# A nanobody against the core-binding domain of EUBREC_2677

The binder covers a helical surface of the core-binding domain of tyrosine recombinase EUBREC_2677, from Agathobacter rectalis. Exposed leucine and isoleucine side chains lie there among charged and polar ones. All structures and binding outcomes here are computational estimates, and none has been measured.

Target sequence: NNLQTHISSYLEYCLAQKRLDEKTIKAYRIDLIQFYNEISISDPCKIASYDLEKYIEKMHLKYKPKSVRRKIASIKAFFHYLE

Starting nanobody (VHH): QVQLQESGGGLVQAGGSLRLSCAASGGTSSIYNMAWFRQAPGKAREFAAGIFVRLGITDYEDSVKGRFTISRDNAKNTMYLQMNSLKPEDTAVYYCAAAVNLKSVTLAPLGDYDYWGKGTQVTVSS

Here is the predicted structure of the unmutated complex.
Amino acid sequence: NNLQTHISSYLEYCLAQKRLDEKTIKAYRIDLIQFYNEISISDPCKIASYDLEKYIEKMHLKYKPKSVRRKIASIKAFFHYLE
Amino acid sequence: QVQLQESGGGLVQAGGSLRLSCAASGGTSSIYNMAWFRQAPGKAREFAAGIFVRLGITDYEDSVKGRFTISRDNAKNTMYLQMNSLKPEDTAVYYCAAAVNLKSVTLAPLGDYDYWGKGTQVTVSS
């Protein structure tokens, strides 16, 4: 729930403040929802570097390298927003 | 609990227009997605149009693109479906749906919606 709420707020920020286009917002949303569904930690403050490394390892098993790179970028930008 | 009430259905001639409304009440601040589904006689309930509520980003089933426009008035917690250039094939019961969880990457999966209205009949005559 906490992570879910923060993802929603971040995407609103991307639309309203960063003025990103809808295609970019939809891509970020896909990446962040997939991340949200895979990670079992609901409080973003409790997600450590180790948790992200393990997620990235899982993504490399499922997706092509360019897709993983995009997903990493989406996640990094999201956590930068939370800082 | 979210409650949804549709209105605006009716009988219209082919080529005509209708505007459907879906008024939401209850815990509406928890709604992430809303959509219109439709069910023609003898067919499954199918996605027609949807909106990521807080983003205002919309998506449409291919057969309605360019003819239907979904919008939302956040102050009134009301979603609208403007239906133009109506065809007999658009005849269906139209259902409003709302999701309170961030479950799906898209708007189309019927199973991702938690709350449903009772539906409103749209009949398009030739």

Numbering is sequential along each chain, with no antibody scheme. Mutations are always in the binder, and each variant is built on and compared with the baseline, the best design so far.

## CDR loops across the helical face

K103Q+V105P+A108D alters CDR3. K103 grazes target I33 and N37, V105 rests on target I30 and I33 with a backbone hydrogen bond to R29, and A108 has no lasting contact. As a result of these mutations, much predicted affinity is lost. The variant has no reliable placement on the target, so contacts cannot identify the cause.

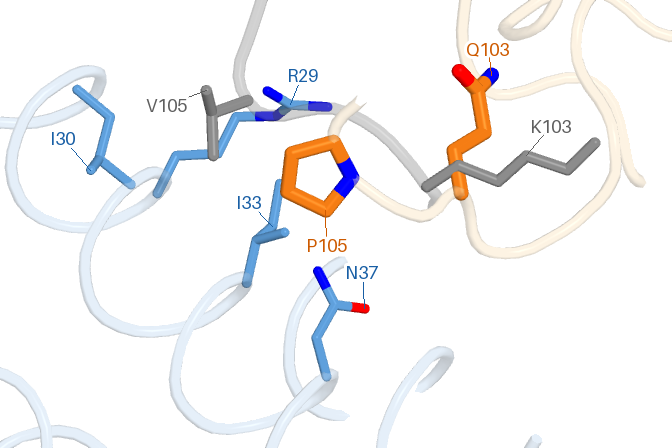
V105P and K103Q are overlaid on the baseline pose near target R29, I30, I33 and N37, with old side chains gray, new ones orange and target residues blue. Here and below, any dashes link polar atoms that lie close in one sampled model; the description keeps to bonds found in a majority of the models.

R54N+L55Y alters CDR2, where R54 lies against target E12 and L55 against target L11, E12 and I25. The predicted outcome is a large loss of binding. No dependable pose emerges. Asparagine gives up a positive charge beside a glutamate, and tyrosine may be too bulky for the leucine's place.

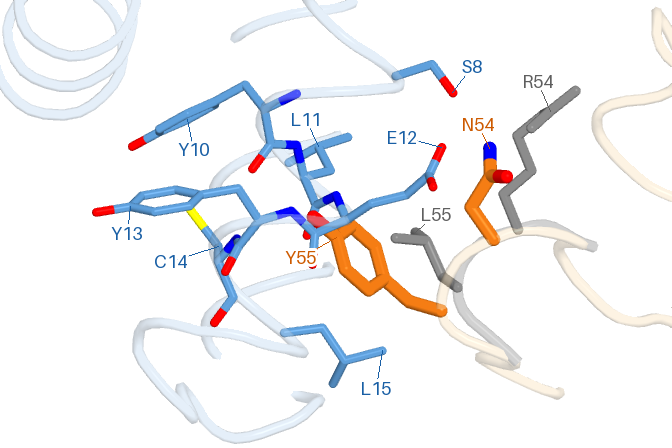
L55Y and R54N are overlaid on the baseline pose near target L11, E12 and L15.

Y32K+L55V replaces that same leucine and CDR1 Y32, which hydrogen-bonds to target Q4 and lies against Q4 and S8. Modelled binding is much weaker, with the pose uncertain. Lysine lacks the ring's flat surface, and valine may not reach far enough.

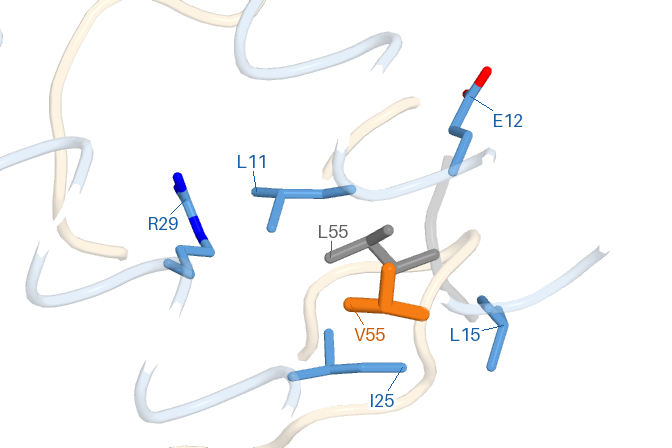
L55V is shown with target L11, E12, L15, I25 and R29.

F52W+R54K+S104A changes CDR2 F52, which leans on target R29, R54 beside target E12, and CDR3 S104, whose backbone hydrogen-bonds to R29. When these enter the baseline, predicted binding declines. The complex is unresolved. Lysine keeps the charge and alanine the backbone, so shape may matter too.

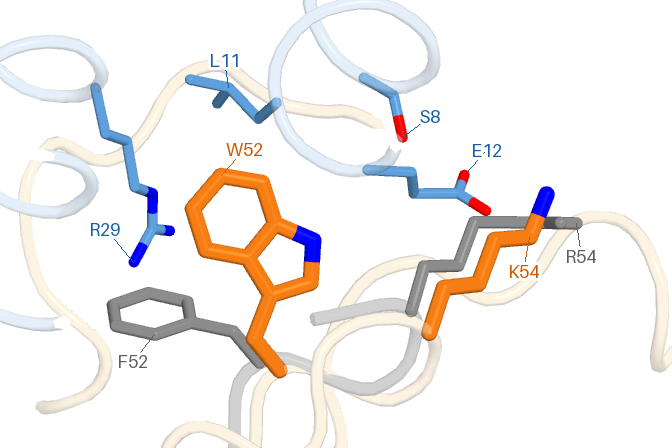
F52W and R54K are shown with target S8, L11, E12 and R29.

R54N+L102S changes the neighbor of target E12 along with CDR3 L102, which nestles against target Q4, I7 and I33 and bonds to Q4 through its backbone. With these in place, expected binding is weaker than for the baseline. No trustworthy pose remains. Serine probably leaves the hydrophobic spot unfilled, though R54N may contribute.

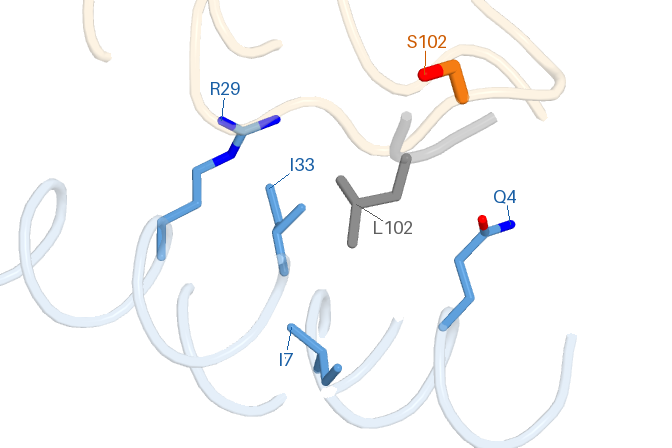
L102S is overlaid on the baseline pose near target Q4, I7, R29 and I33.

## CDR3 at target I30 and I33

V105P+L110P replaces the valine touching target R29, I30 and I33, and a CDR3 leucine with no stable contact. Checked computationally, it looks like a wash, and the baseline stays. P105 retains only the I30 contact, while P110 makes no steady one. A stiffer loop may offset the lost contacts.

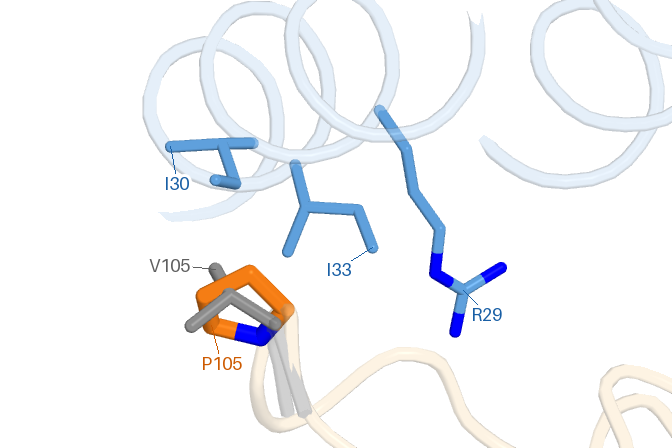
V105P is shown with target R29, I30 and I33.

Y32F+L102Y+V105H changes Y32 at target Q4 and S8, L102 at target Q4, I7 and I33, and V105 at target R29, I30 and I33. As a result, predicted affinity falls sharply. The binder cannot be placed with confidence. Two polar rings may crowd the isoleucines, and F32 lacks the hydroxyl that could bond to Q4.

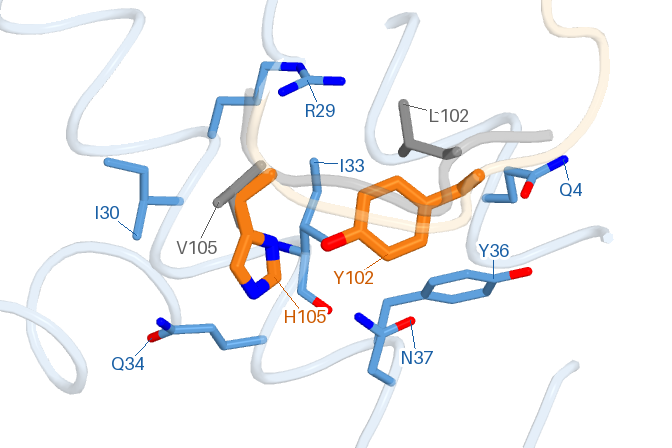
L102Y and V105H are overlaid on the baseline pose near target Q4, I30 and I33.

## Around target R29 and N37

N33D+K103Q+Y113W changes CDR1 N33, which brushes target R29, K103 at the fringe of target I33 and N37, and CDR3 Y113, which has no regular contact. The computed outcome is a gain in binding, and this becomes the baseline. D33 forms a salt bridge with R29, while Q103 and W113 engage the target no more than their predecessors. Binder T58 gains a backbone hydrogen bond to target K26, and V105 loses its bond to R29. The new charge pair is a plausible cause, although it is not tested alone.

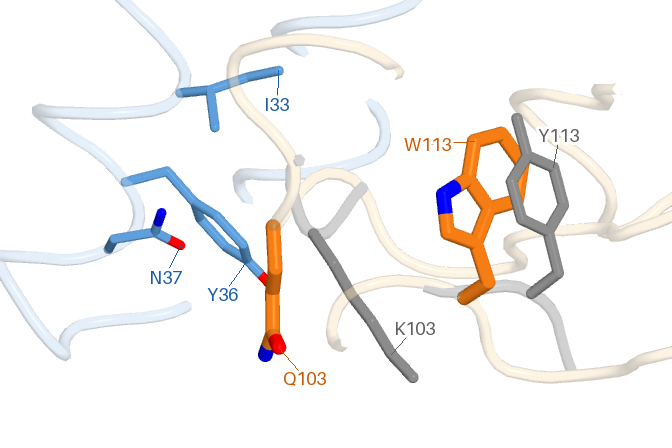
K103Q and Y113W are shown with target I33, Y36 and N37.

F52W+L102R replaces F52, now against target K26 and R29, and L102 at target Q4, I7 and I33. Predicted binding is far weaker, and no credible pose results. Arginine brings charge into a hydrophobic spot, and tryptophan may be oversized.

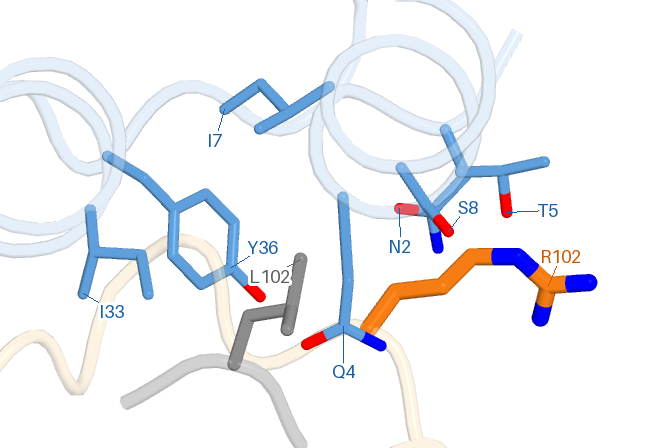
L102R is overlaid on the baseline pose near target Q4, I7 and I33.

F52Y+Q103K changes the ring against target K26 and R29 and restores lysine where Q103 skims target I33 and N37. When these are introduced, modelled binding improves, and both are carried forward. Y52 rests on R29, and K103 makes a backbone hydrogen bond to N37. Binder D59 forms a salt bridge with K26 as the T58 bond disappears, and V105 regains its bond to R29. These scattered changes suggest that the loops settle differently, with neither mutation clearly responsible.

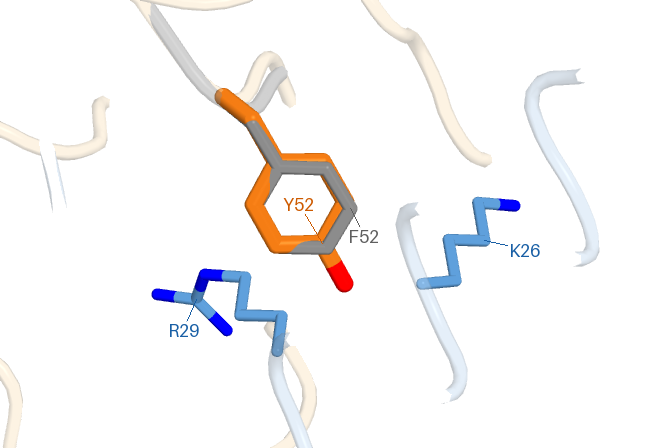
F52Y is shown with target K26 and R29.

## CDR2 and its neighbors, from target L11 to R29

Y32L+D33E+L55K changes Y32 on target Q4 and S8, D33 paired with target R29, and L55 on target L11 and E12. With these in place, predicted binding is much weaker than for the baseline. The pose is unreliable. Lysine may suit L11 poorly despite the nearby glutamate, while the lost ring or longer acid could also cost.

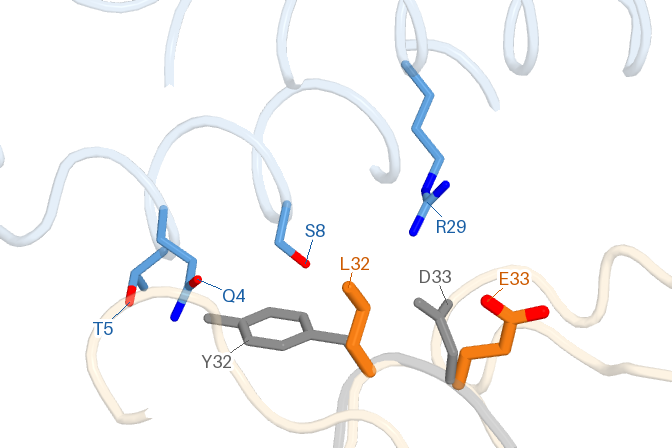
Y32L and D33E are overlaid on the baseline pose near target Q4, T5, S8 and R29.

Y52V+L55D replaces the ring on target R29 and the leucine on target L11 and E12. In the calculations, this looks like a major downgrade, with no settled pose. Valine offers the arginine less surface, and aspartate probably repels E12.

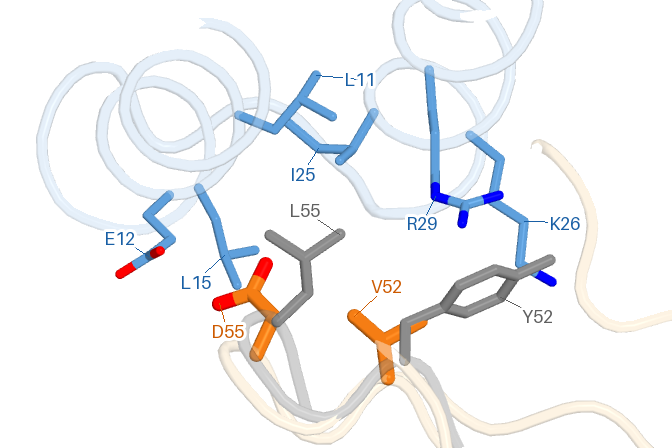
L55D and Y52V are overlaid on the baseline pose near target L11, E12 and R29.

L55I+V105L changes L55 at target L11 and E12 and V105 at target R29, I30 and I33. As a result, predicted affinity is neither gained nor lost, so neither is kept. Both retain their contacts, and L105 also reaches target Q34. Similar hydrophobic side chains apparently do the same job.

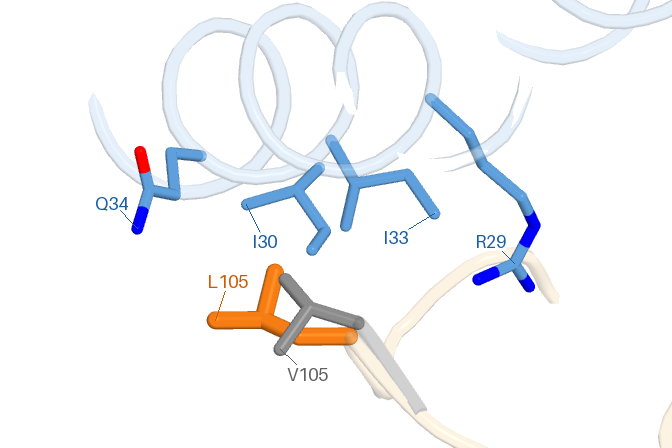
V105L is shown with target R29, I30, I33 and Q34.

I57S+S104A changes CDR2 I57, which sits on target E22 and I25, and S104, backbone-bonded to target R29. The expected outcome is a heavy loss of binding. No convincing complex forms. S57 probably leaves I25 uncovered, and the lost hydroxyl at 104 may help shape CDR3.

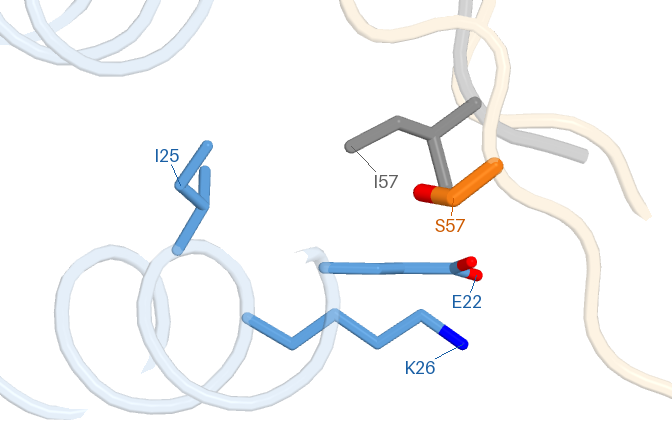
I57S is shown with target E22, I25 and K26.

I57L+V105P changes I57 on target E22 and I25 and V105 on target R29, I30 and I33. Computed binding is stronger, making this the baseline. L57 extends to target K26, and P105 keeps all of valine's contacts. Binder T58 recovers its backbone bond to K26, and binder T106 now touches I30. Leucine may fit better, or proline may steady this version of CDR3. Since V105P also appears in a neutral and a much poorer variant, any benefit likely depends on context.

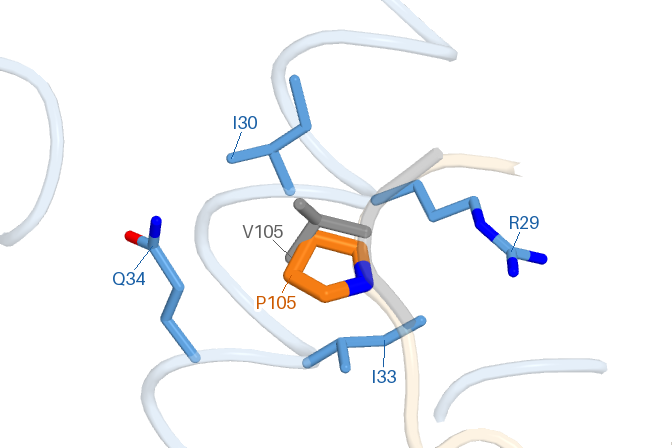
V105P is shown with target R29, I30, I33 and Q34.

## The edge near target Q4 and N37

Y32H+V100S changes Y32 on target Q4 and S8 and CDR3 V100, which just reaches Q4. When these enter the baseline, predicted binding declines. H32 only grazes S8 and S100 has no steady contact, although binder L102 picks up target I7. The smaller side chains probably cover this edge less well.

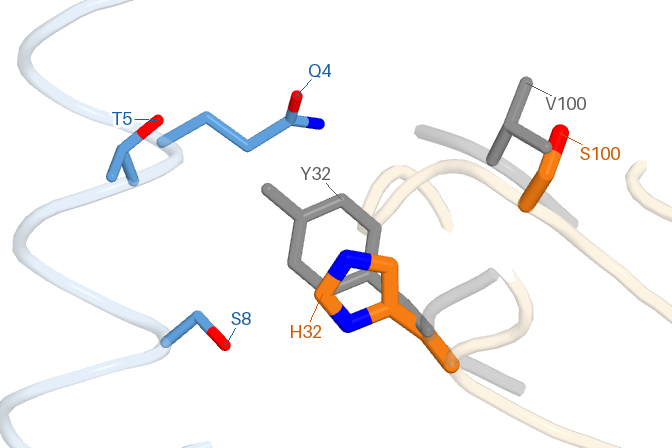
Y32H and V100S are shown with target Q4, T5 and S8.

V100Y+K103M changes V100 beside target Q4 and K103, backbone-bonded to target N37. With these in place, modelled binding is far weaker than for the baseline. The placement is doubtful. Methionine could keep a backbone bond, so the cause may be tyrosine's bulk or the lost polarity at 103.

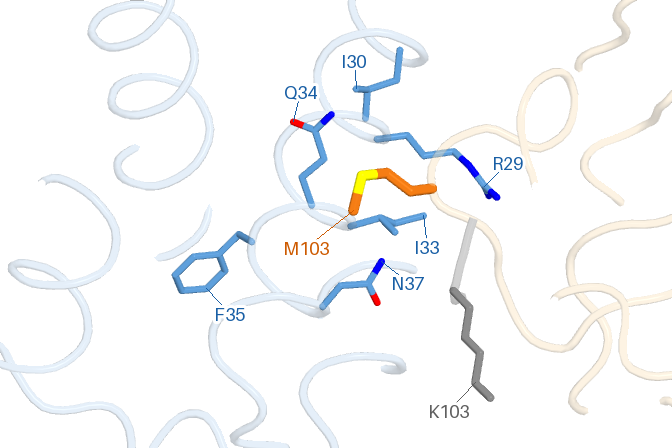
K103M is overlaid on the baseline pose near target I33, Q34 and N37.

L55R+K103W replaces L55 on target L11 and E12 and K103 at target N37. Checked by computation, it looks like a steep downgrade, without a reliable pose. Arginine may fit poorly against L11, and tryptophan may crowd the rim.

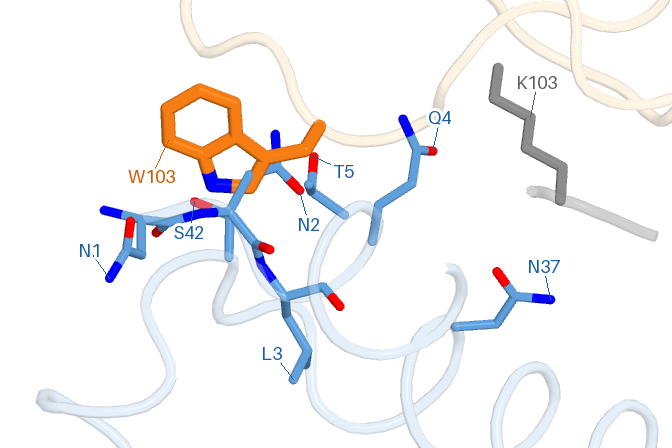
K103W is overlaid on the baseline pose near target L3, Q4 and N37.

## The whole interface

The best design carries N33D+F52Y+I57L+V105P+Y113W. Its interface is modelled with confidence, and its predicted binding is far stronger than that of the starting nanobody.

Final sequence: QVQLQESGGGLVQAGGSLRLSCAASGGTSSIYDMAWFRQAPGKAREFAAGIYVRLGLTDYEDSVKGRFTISRDNAKNTMYLQMNSLKPEDTAVYYCAAAVNLKSPTLAPLGDWDYWGKGTQVTVSS

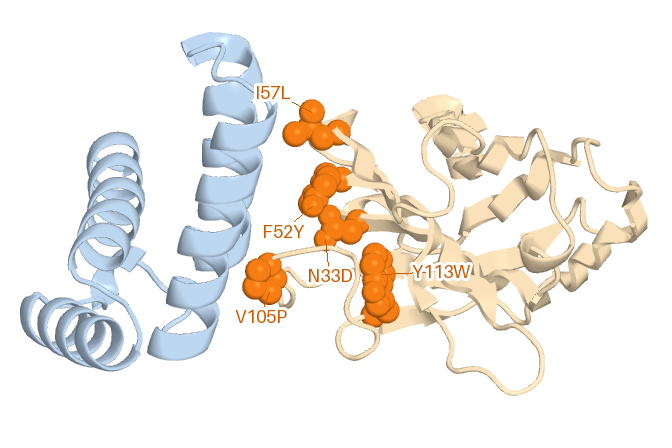
The final complex shows the target in pale blue and the binder in pale orange, with side chains that differ from the start as orange spheres.

Because mutations come in groups, preferences at single positions are inferences. The predictions favor a binder that surrounds target R29 with aspartate at 33, a phenylalanine or tyrosine ring at 52, and backbone hydrogen bonds from S104 and P105. Beside it, target K26 takes a salt bridge from binder D59 and a backbone bond from T58.

The target's hydrophobic patches appear to want medium-sized aliphatic side chains: leucine or isoleucine at 55 for L11 and at 57 for I25, leucine at 102 for I33, and proline, valine or leucine at 105 for I30 and I33. At the edges, the predictions favor keeping binder Y32 on target Q4 and S8, R54 by target E12, and lysine or glutamine at 103 by target N37.

They disfavor charged, aromatic or shortened side chains at 55 and 102, serine at 57, and tryptophan or valine at 52. Variants carrying alanine at 104, a replacement for V100, or a large hydrophobic residue at 103 are also predicted to bind less well.